# Minibinder design review: tetracycline repressor protein 2

The target is tetracycline repressor protein 2 from Gammaproteobacteria.

Target sequence: MMSRLDKSKVINSALELLNEVGIEGLTTRKLAQKLGVEQPTLYWHVKNKRALLDALAIEMLDRHHTHFCPLEGESWQDFLRNNAKSFRCALLSHRDGAKVHLGTRPTEKQYETLENQLAFLCQQGFSLENALYALSAVGHFYFRLRIGRSRASSR

Starting binder sequence: MSEEELEEFRERFEENFRRLVRKYRRTGRRRYFLAVLLLALEYAAVVGRDPAEVRREMERLVEEA

Modelled complex:
């Protein structure tokens, strides 16, 4: 049965391709080849590599960053730890994942999530400034570690 | 991080920053201002600048615009 091209199939194939060739090797041309479609057909779904990387980042977060808001009764210490672990899972889910997430375009859902996270931390006694620093430290730590280290991509 | 990768990141940061400032100006919604501040801190960490300095600079740019 010939597979109909949809967003889910495009994203799944792109994630597989990312693991095969890394972020530098990921191109919309190679993706079209992997999907067995002509480049104009793929263009209707993915306009360019930037848009593809943004979509992959969203999908990795949707699959793996499951602890984006505090659970009922969770302390702020546990929330920050579990949020960081959840984010790390997303960054480690695919080859060059940290690079894929670096500089991605934030979504409206992510803006709303940030507002809720900050409100929670401030209710726990953080100043807004300290809450921002705490959330930034989650991203900063993992980006610095992962950007400065190639993960199996050259072995 | 290579010089090329860093330059690409700076370009993406600038695009995201400008988009957020426009959203904030058009809506007045606090969430976009908060996102600018977090973006500034993440940028500072990636490029190796003082996070407090970058945050103040971004706040000033948002207020002056």
């Amino acid at each position: 049965m010939m597979s109909r091209l949809d967003k889910s199939k495009v994203i799944n194939s792109a994630l597989e391709l990312l693991n095969e060739v890394g972020i530098e090797g990921l191109t919309t041309r190679k993706l079209a080849q992997k999907l067995g479609v002509e480049q104009p057909t793929l263009y209707w779904h993915v306009k360019n590599k930037r848009a593809l990387l943004d979509a992959l980042a969203i999908e990795m977060l949707d699959r793996h960053h499951t602890h984006f808001c505090p659970l009922e009764g969770e302390s702020w210490q546990d929330f920050l730890r579990n949020n960081a672990k959840s984010f790390r899972c997303a960054l480690l889910s695919h080859r060059d994942g940290a690079k894929v997430h670096l500089g991605t375009r934030p979504t409206e859902k992510q803006y709303e999530t940030l507002e809720n996270q900050l409100a929670f931390l401030c209710q726990q006694g953080f100043s807004l400034e300290n809450a921002l620093y705490a959330l930034s430290a989650v991203g900063h730590f993992y980006f610095r570690l992962r950007i400065g280290r190639s993960r199996a991509s050259s072995r | 991080m290579s010089e090329e990768e860093l330059e690409e990141f700076r370009e993406r940061f600038e695009e995201n920053f400008r988009r957020l400032v426009r959203k904030y100006r058009r809506t007045g919604r606090r969430r976009y201002f908060l996102a600018v501040l977090l973006l500034a801190l993440e940028y500072a960490a990636v490029v190796g600048r003082d996070p407090a300095e970058v945050r103040r600079e971004m706040e000033r740019l948002v207020e002056e615009a």

All structures and effects on binding described here come from computational prediction, not laboratory measurement.

## 1. L38F

Leu38, in the binder's second helix, packs against the target's Leu114 and Ser136. In summary, L38F moves predicted binding upward from the starting design, and this candidate becomes the template.

Phe38 keeps those contacts and also reaches the target's Leu132 and Leu135. The larger ring probably fills a hydrophobic patch that leucine only partly covers.

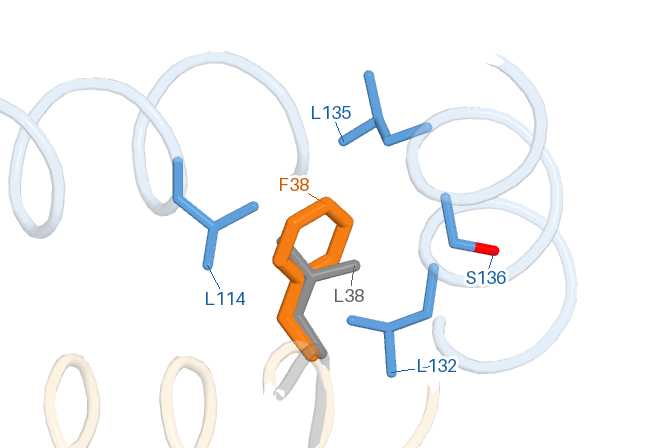
L38F beside target Leu114, Leu132, Leu135 and Ser136, with the old side chain in gray, the new one in orange and target residues in blue. In every panel, a dashed line is a polar contact in that particular model; a bond that most other predictions lack is treated as absent in the text.

## 2. L34Y

One turn earlier, binder Leu34 rests on the target's Leu118 and Leu128. For the L34Y variant, predicted affinity holds about steady, so the template is unchanged.

Tyr34 touches the same leucines, which suggests that the ring fits but adds little here. A salt bridge also appears between binder Arg12 and target Asp54, without evident benefit.

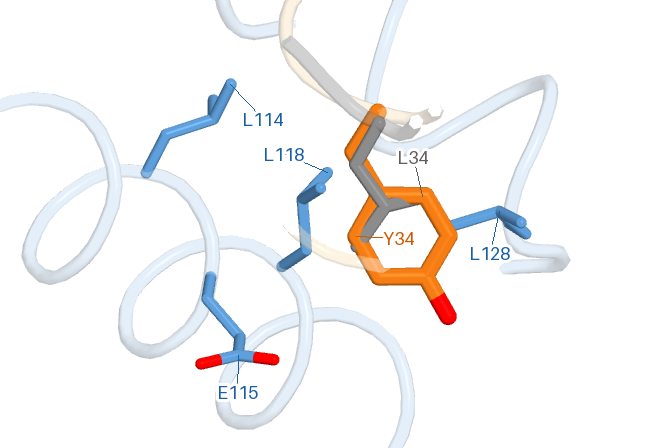
L34Y with target Leu114, Glu115, Leu118 and Leu128.

## 3. E5S/Y32E/L37M/R55K

Binder Glu5, in the first helix, forms a salt bridge with target Lys99 while lying near the like-charged Glu24. In the second helix, Tyr32 hydrogen-bonds to target Glu108 and packs against it and Tyr111, and Leu37 touches target Leu132. Arg55, in the third, pairs with target Glu129. Candidate versus template in predicted binding: a large advantage to the template.

The model cannot place this binder reliably, so there are no new contacts to read. Putting Glu32 beside the target's Glu108 could turn a hydrogen bond into repulsion, though any of the mutations may contribute.

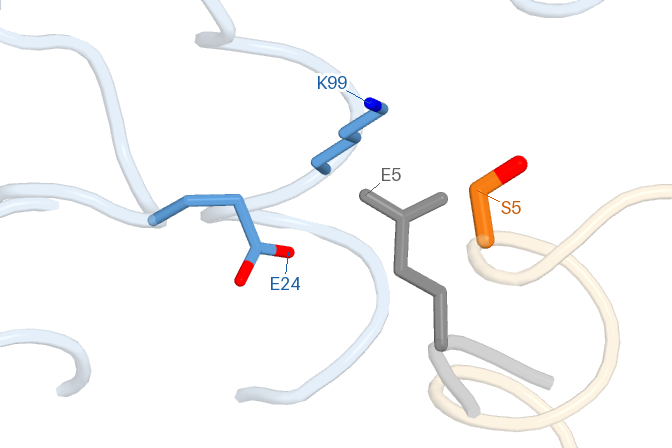
E5S with target Glu24 and Lys99.

## 4. E15P/N16D/K23D/Y32V

In the binder's first helix, Glu15 has no stable partner, Asn16 hydrogen-bonds to the backbone of target Gly103 and Thr104 and touches Pro106, and Lys23 pairs with target Glu108. Binder Tyr32 engages target Glu108 and Tyr111. With these mutations on the binder, predicted binding is far down against the template.

No dependable complex emerges. Proline tends to break a helix, aspartate cannot donate asparagine's side-chain hydrogen bonds, Asp23 may repel the target's Glu108, and valine lacks tyrosine's ring and hydroxyl. These possible costs cannot be separated.

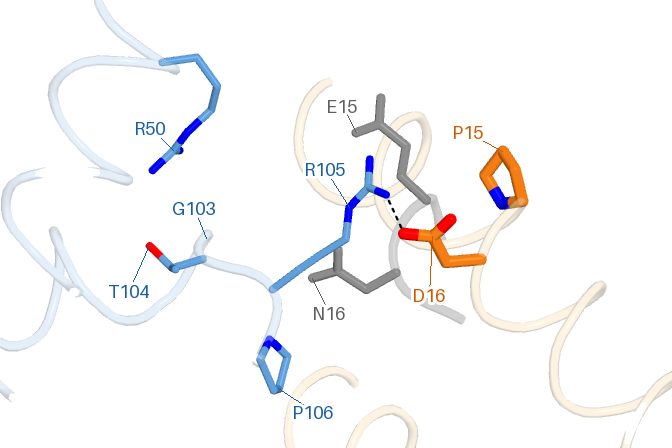
N16D and E15P with target Arg50, Gly103, Thr104, Arg105 and Pro106.

## 5. E59R

Glu59 sits in the binder's third helix and makes no lasting contact with the target. E59R is predicted to disfavor complex formation, and the template stays.

Arg59 finds no stable partner either, so the contacts do not explain the decline.

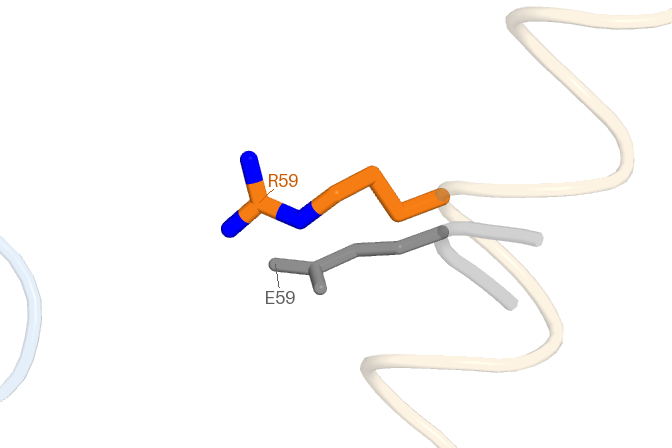
E59R, with no target residue near enough to be drawn.

## 6. E15R/L41T/E42L/V46D

Binder Glu15 has no steady partner. Along the second helix, Leu41 packs against the target's Leu132, Tyr133 and Ser136, Glu42 lies on its Phe143, and Val46 grazes its Leu102, Phe143 and Ile147. In summary, the predicted direction for binding is sharply downward, and the candidate is dropped.

Arg15 remains unengaged, Thr41 loses target Leu132, and Leu42 shifts to target His140. Asp46 hydrogen-bonds to that histidine and, through its backbone, to target Arg144. Binder Glu5 and Phe9 also lose contact with target Lys99 and Gly103, respectively. A charge at position 46, near hydrophobic residues, may be costly, but no mutation is isolated.

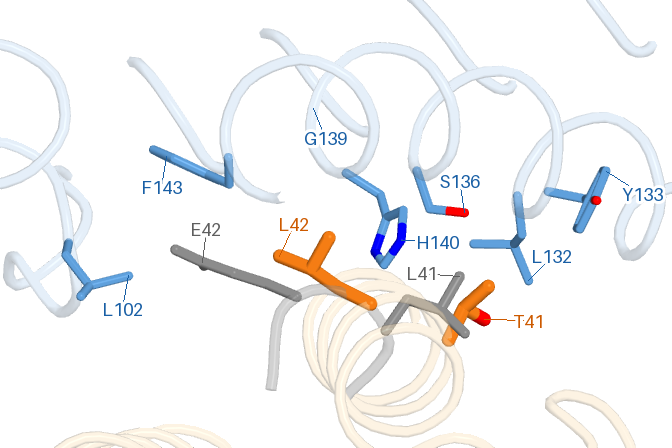
L41T and E42L with target Leu102, Leu132, Tyr133, Ser136, Gly139, His140 and Phe143.

## 7. Y32L

Binder Tyr32 packs against the target's Glu108 and Tyr111 and hydrogen-bonds to the glutamate. For the Y32L variant, predicted affinity declines steeply, and the template is retained.

Leu32 still touches target Tyr111, as binder Arg31 now does, but it loses Glu108 entirely. The site appears to need tyrosine's combination of a broad ring and a hydrogen-bond donor. Its loss may also account for part of the drop in candidates 3 and 4.

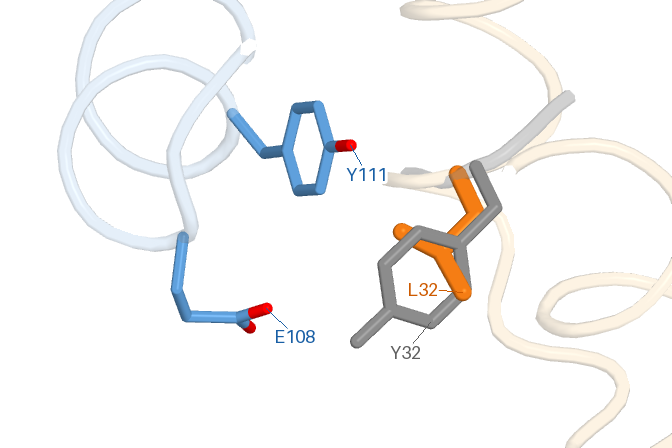
Y32L with target Glu108 and Tyr111.

## 8. E15P/F38L/E42L

Binder Glu15 has no consistent contact, Phe38 covers the target's Leu114, Leu132, Leu135 and Ser136, and Glu42 rests on target Phe143. Against the template, the predicted advantage in binding goes to the template by a wide margin.

The prediction gives no trustworthy placement. Returning to Leu38 presumably gives up the gain from candidate 1, but the starting design forms a complex with that leucine. Pro15 is an additional suspect, since both candidates containing it fail to settle on the target.

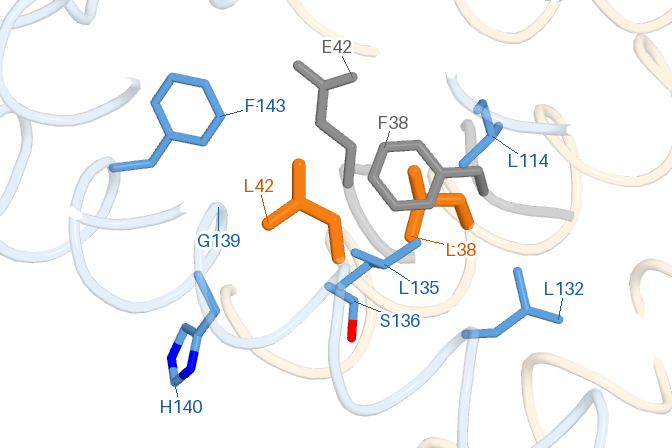
F38L and E42L with target Leu114, Leu132, Leu135, Ser136, Gly139, His140 and Phe143.

## 9. L34Y/L41G/A45V

These mutations run along the binder's second helix. Leu34 touches target Leu118 and Leu128, Leu41 touches target Leu132, Tyr133 and Ser136, and Ala45 touches target His140. With this set on the binder, predicted binding is up against the template, and the candidate becomes the new template.

Tyr34 adds target Glu115 to its contacts, Gly41 only brushes His140, and Val45 packs against target His140, Phe143 and Arg144. Binder Arg31, Val46 and Pro51 gain packing on target Tyr111, Leu102 and His140, respectively, while binder Arg55 loses its salt bridge to Glu129.

Removing bulk at 41 and adding it at 45 may let the helix seat more closely. L34Y alone is neutral in candidate 2, so the gain probably needs at least one of the other mutations.

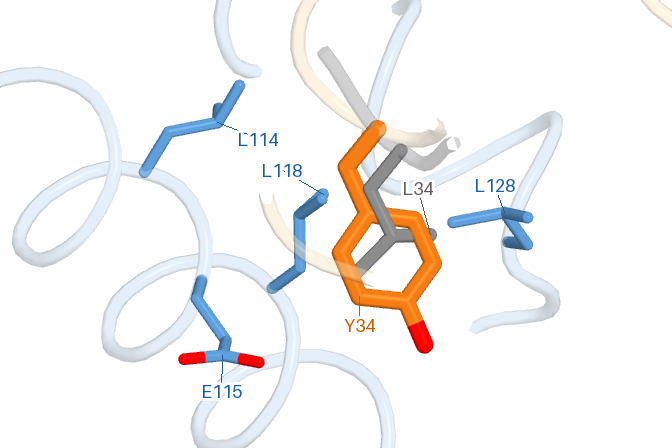
L34Y with target Leu114, Glu115, Leu118 and Leu128.

## 10. G41P/V45A/V46A

Binder Gly41 skims target His140, Val45 packs against target His140, Phe143 and Arg144, and Val46 meets target Leu102. The combination is predicted to strongly disfavor complex formation, so the template stands.

Pro41 and Ala45 make only glancing contacts, and Ala46 makes none that persist. Binder Met1 and Asn16 gain some packing, but Phe38 slips off target Leu132, and the salt bridges from binder Glu5 and Glu15 to target Lys99 and Arg50 disappear. Proline may distort the helix while the alanines strip away its hydrophobic surface.

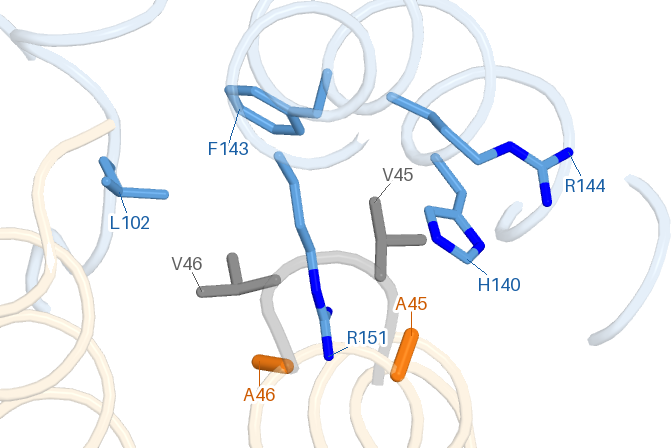
V45A and V46A with target Leu102, His140, Phe143, Arg144 and Arg151.

## 11. R31I

Arg31, early in the binder's second helix, lies against the target's Tyr111, Glu112 and Glu115 and forms a salt bridge with Glu115. In summary, R31I sends predicted binding far downward and is not kept.

Ile31 still packs on target Tyr111 and Glu115 but loses Glu112 and the salt bridge. Binder Glu5 and Arg12 also lose their contacts with target Lys99 and Gly103. This acidic patch likely calls for a long, positively charged side chain, and nonpolar packing is a poor substitute.

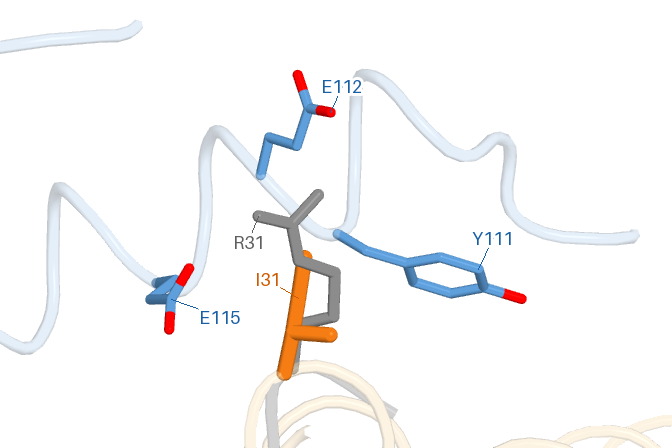
R31I with target Tyr111, Glu112 and Glu115.

## 12. R31A/F38L/R55Y/R56Y

Binder Arg31 pairs with target Glu115, and Phe38 fills the patch around target Leu114 and Leu135. In the third helix, Arg55 now packs on target Leu132 and hydrogen-bonds to Ser136, while Arg56 grazes target Glu129. For this variant, predicted affinity declines greatly, leaving the template in place.

Ala31 touches only target Glu115, and Leu38 loses Leu132 and Leu135. Tyr55 hydrogen-bonds to target His140, while Tyr56 has no stable partner. Binder Tyr32 and Tyr34 lose some packing, and Glu15 switches from target Arg50 to Arg105.

New salt bridges from binder Arg29 to target Glu108 and Glu115 evidently do not compensate. The losses at 31 and 38 agree with the single mutations there, while the effect of the new tyrosines is unresolved.

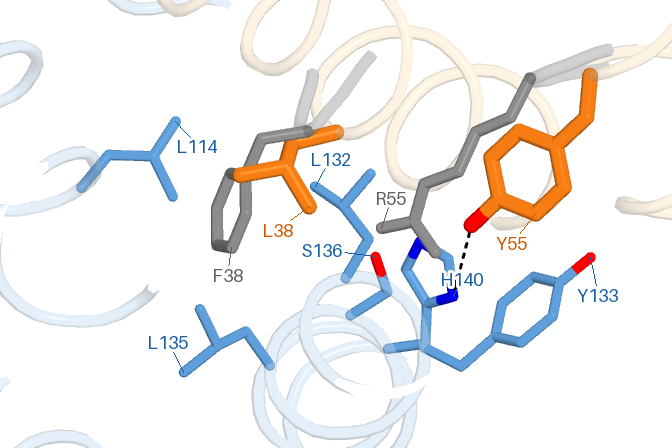
F38L and R55Y with target Leu114, Leu132, Tyr133, Leu135, Ser136 and His140.

## 13. F9Y

Phe9, in the binder's first helix, packs against the target's Lys99 and Leu102. F9Y versus the template in predicted binding: roughly a tie, so Phe9 stays.

Tyr9 packs on target Leu102 and Gly103. Elsewhere, the backbone of binder Gly41 gains a hydrogen bond to target His140, and binder Glu15 loses its salt bridge to Arg50. Either ring seems adequate for covering Leu102.

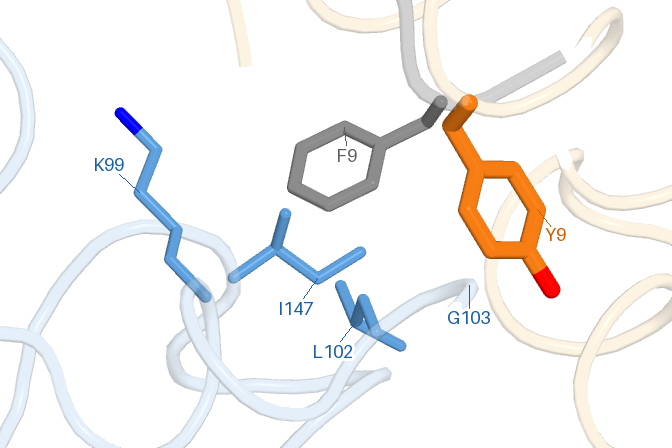
F9Y with target Lys99, Leu102, Gly103 and Ile147.

## 14. Y34M

Binder Tyr34 spans the target's Glu115, Leu118 and Leu128. With Y34M on the binder, predicted binding is far below the template's, and the mutation is discarded.

Met34 keeps target Glu115 and Leu118 but misses Leu128, which both leucine and tyrosine reach. Binder Arg31 and Pro51 also lose their packing on target Tyr111 and His140. Flexible methionine may brace the helix less well, allowing contacts to loosen beyond the mutated site.

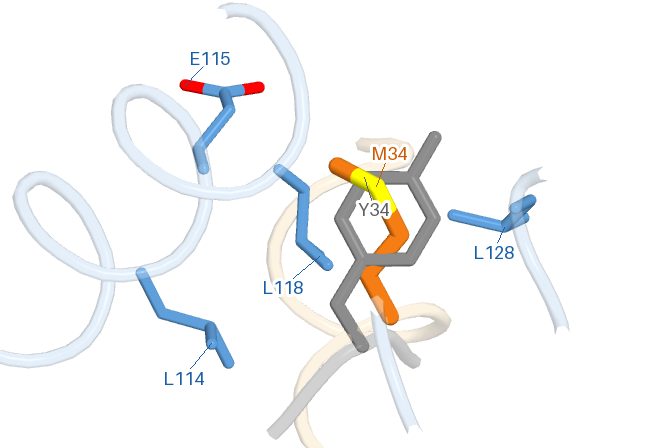
Y34M with target Leu114, Glu115, Leu118 and Leu128.

## 15. R31G/Y32F/R55A

Binder Arg31 forms a salt bridge with target Glu115, Tyr32 hydrogen-bonds to target Glu108, and Arg55 contacts target Leu132 and Ser136. These mutations are expected to heavily disfavor complex formation, and none is carried forward.

The model finds no convincing arrangement of the complex. Gly31 and Phe32 together remove the charge and hydroxyl that engage the target's glutamates, a plausible cause. With Arg55 also gone, this candidate cannot show whether the hydroxyl alone is essential.

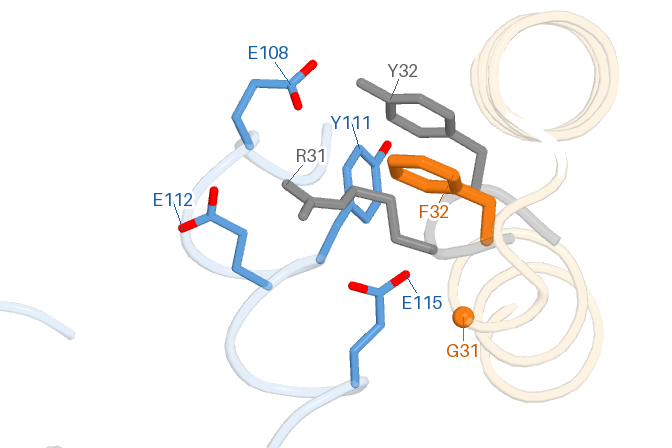
R31G and Y32F with target Glu108, Tyr111, Glu112 and Glu115.

## 16. R31Q/G41L/A52G

Binder Arg31 lies across target Tyr111, Glu112 and Glu115. Gly41 lightly touches target His140, and Ala52, in the third helix, lightly touches target Glu129. In summary, predicted binding moves steeply downward, and the template holds.

Gln31 keeps only packing on target Glu115, Leu41 contacts target Leu132 and Ser136, and Gly52 has no steady contact. Binder Arg55 regains target Glu129 and Met1 gains Leu102, but Pro51 leaves His140, partly reversing the shift in candidate 9. Losing the charge at 31 is a likely cost, and the bulk at 41 may add to it.

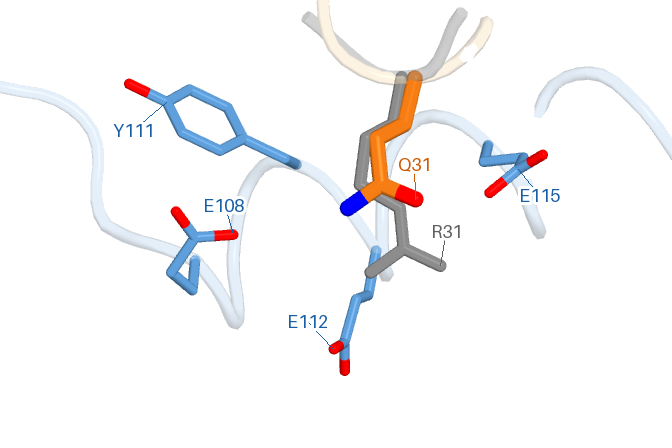
R31Q with target Glu108, Tyr111, Glu112 and Glu115.

## 17. K23A

Lys23, in the binder's first helix, forms a salt bridge with the target's Glu108. For the K23A variant, predicted affinity is about level, and the template keeps its lysine.

Ala23 makes no lasting contact, so this bridge appears to contribute little. Binder Tyr32 may already satisfy the glutamate. Compared with Arg31, this suggests that a salt bridge matters more when the side chain also packs against the target.

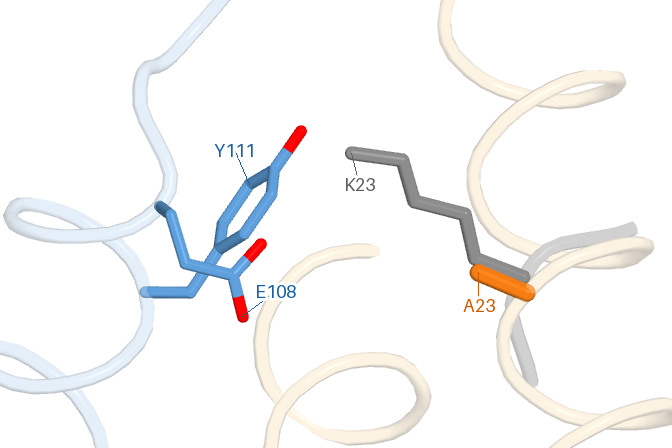
K23A with target Glu108 and Tyr111.

## 18. E5K/F9Y/R10K/E59R

Binder Glu5 pairs with target Lys99 but also presses against the like-charged Glu24. Phe9 packs on target Lys99 and Leu102, while Arg10 and Glu59 have no stable partners. Candidate versus template in predicted binding: advantage to the candidate, which becomes the template.

Lys5 forms a salt bridge with target Glu24, and Tyr9 hydrogen-bonds to the backbone of target Lys99 while still covering Leu102. Lys10 stays unengaged, Arg59 grazes target Leu128 and Glu129, and binder Arg55 recovers its bridge to Glu129.

Turning repulsion into attraction at position 5 is an appealing explanation, since in earlier templates F9Y alone is neutral and E59R alone is unfavorable. E5K is never tested by itself, however, so the credit belongs to the combination.

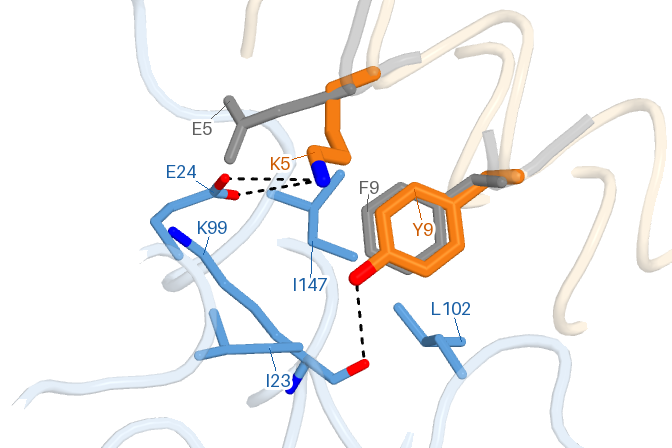
F9Y and E5K with target Ile23, Glu24, Lys99, Leu102 and Ile147.

## The best design and what the target favors

Candidate 18 is the best design overall, carrying E5K/F9Y/R10K/L34Y/L38F/L41G/A45V/E59R. Its interface is modelled with confidence, and it is predicted to bind far better than the starting design.

Final binder sequence: MSEEKLEEYKERFEENFRRLVRKYRRTGRRRYFYAVLFLAGEYAVVVGRDPAEVRREMRRLVEEA

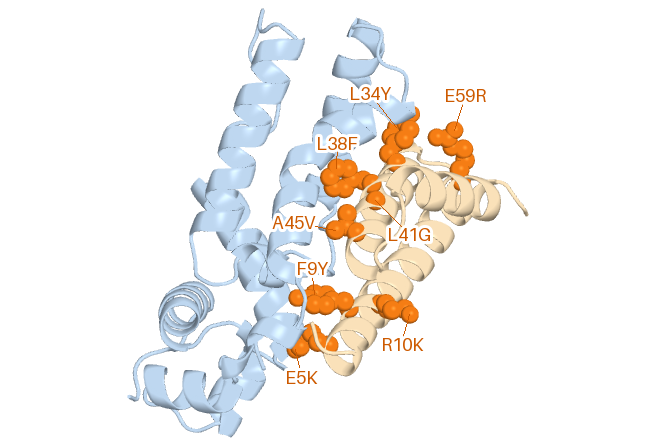
The whole final complex, with the target in pale blue, the binder in pale orange and side chains that differ from the start as orange spheres.

The predictions favor an interface carried by the binder's second helix, with the clearest evidence at positions 31, 32, 34 and 38. Arg31 supplies length and positive charge for the target's Glu112 and Glu115. Tyr32 offers a ring to target Tyr111 and a hydrogen bond to Glu108. Position 34 suits tyrosine or, in the earlier template, leucine, both of which reach target Leu118 and Leu128. Position 38 favors phenylalanine, large enough to span target Leu114, Leu132 and Leu135.

Combined mutations give less certain support to Gly41 paired with Val45 near target His140 and Phe143, Val46 against target Leu102, and Lys5 opposite target Glu24. Binder position 9 accepts either phenylalanine or tyrosine, and the Lys23 salt bridge appears dispensable.

The predictions argue against removing the charge at binder position 31, replacing Tyr32 with an aliphatic residue, using methionine at 34 or shrinking Phe38. Prolines within the first two helices and acidic residues facing target Glu108 also look best avoided, although they appear only alongside other mutations.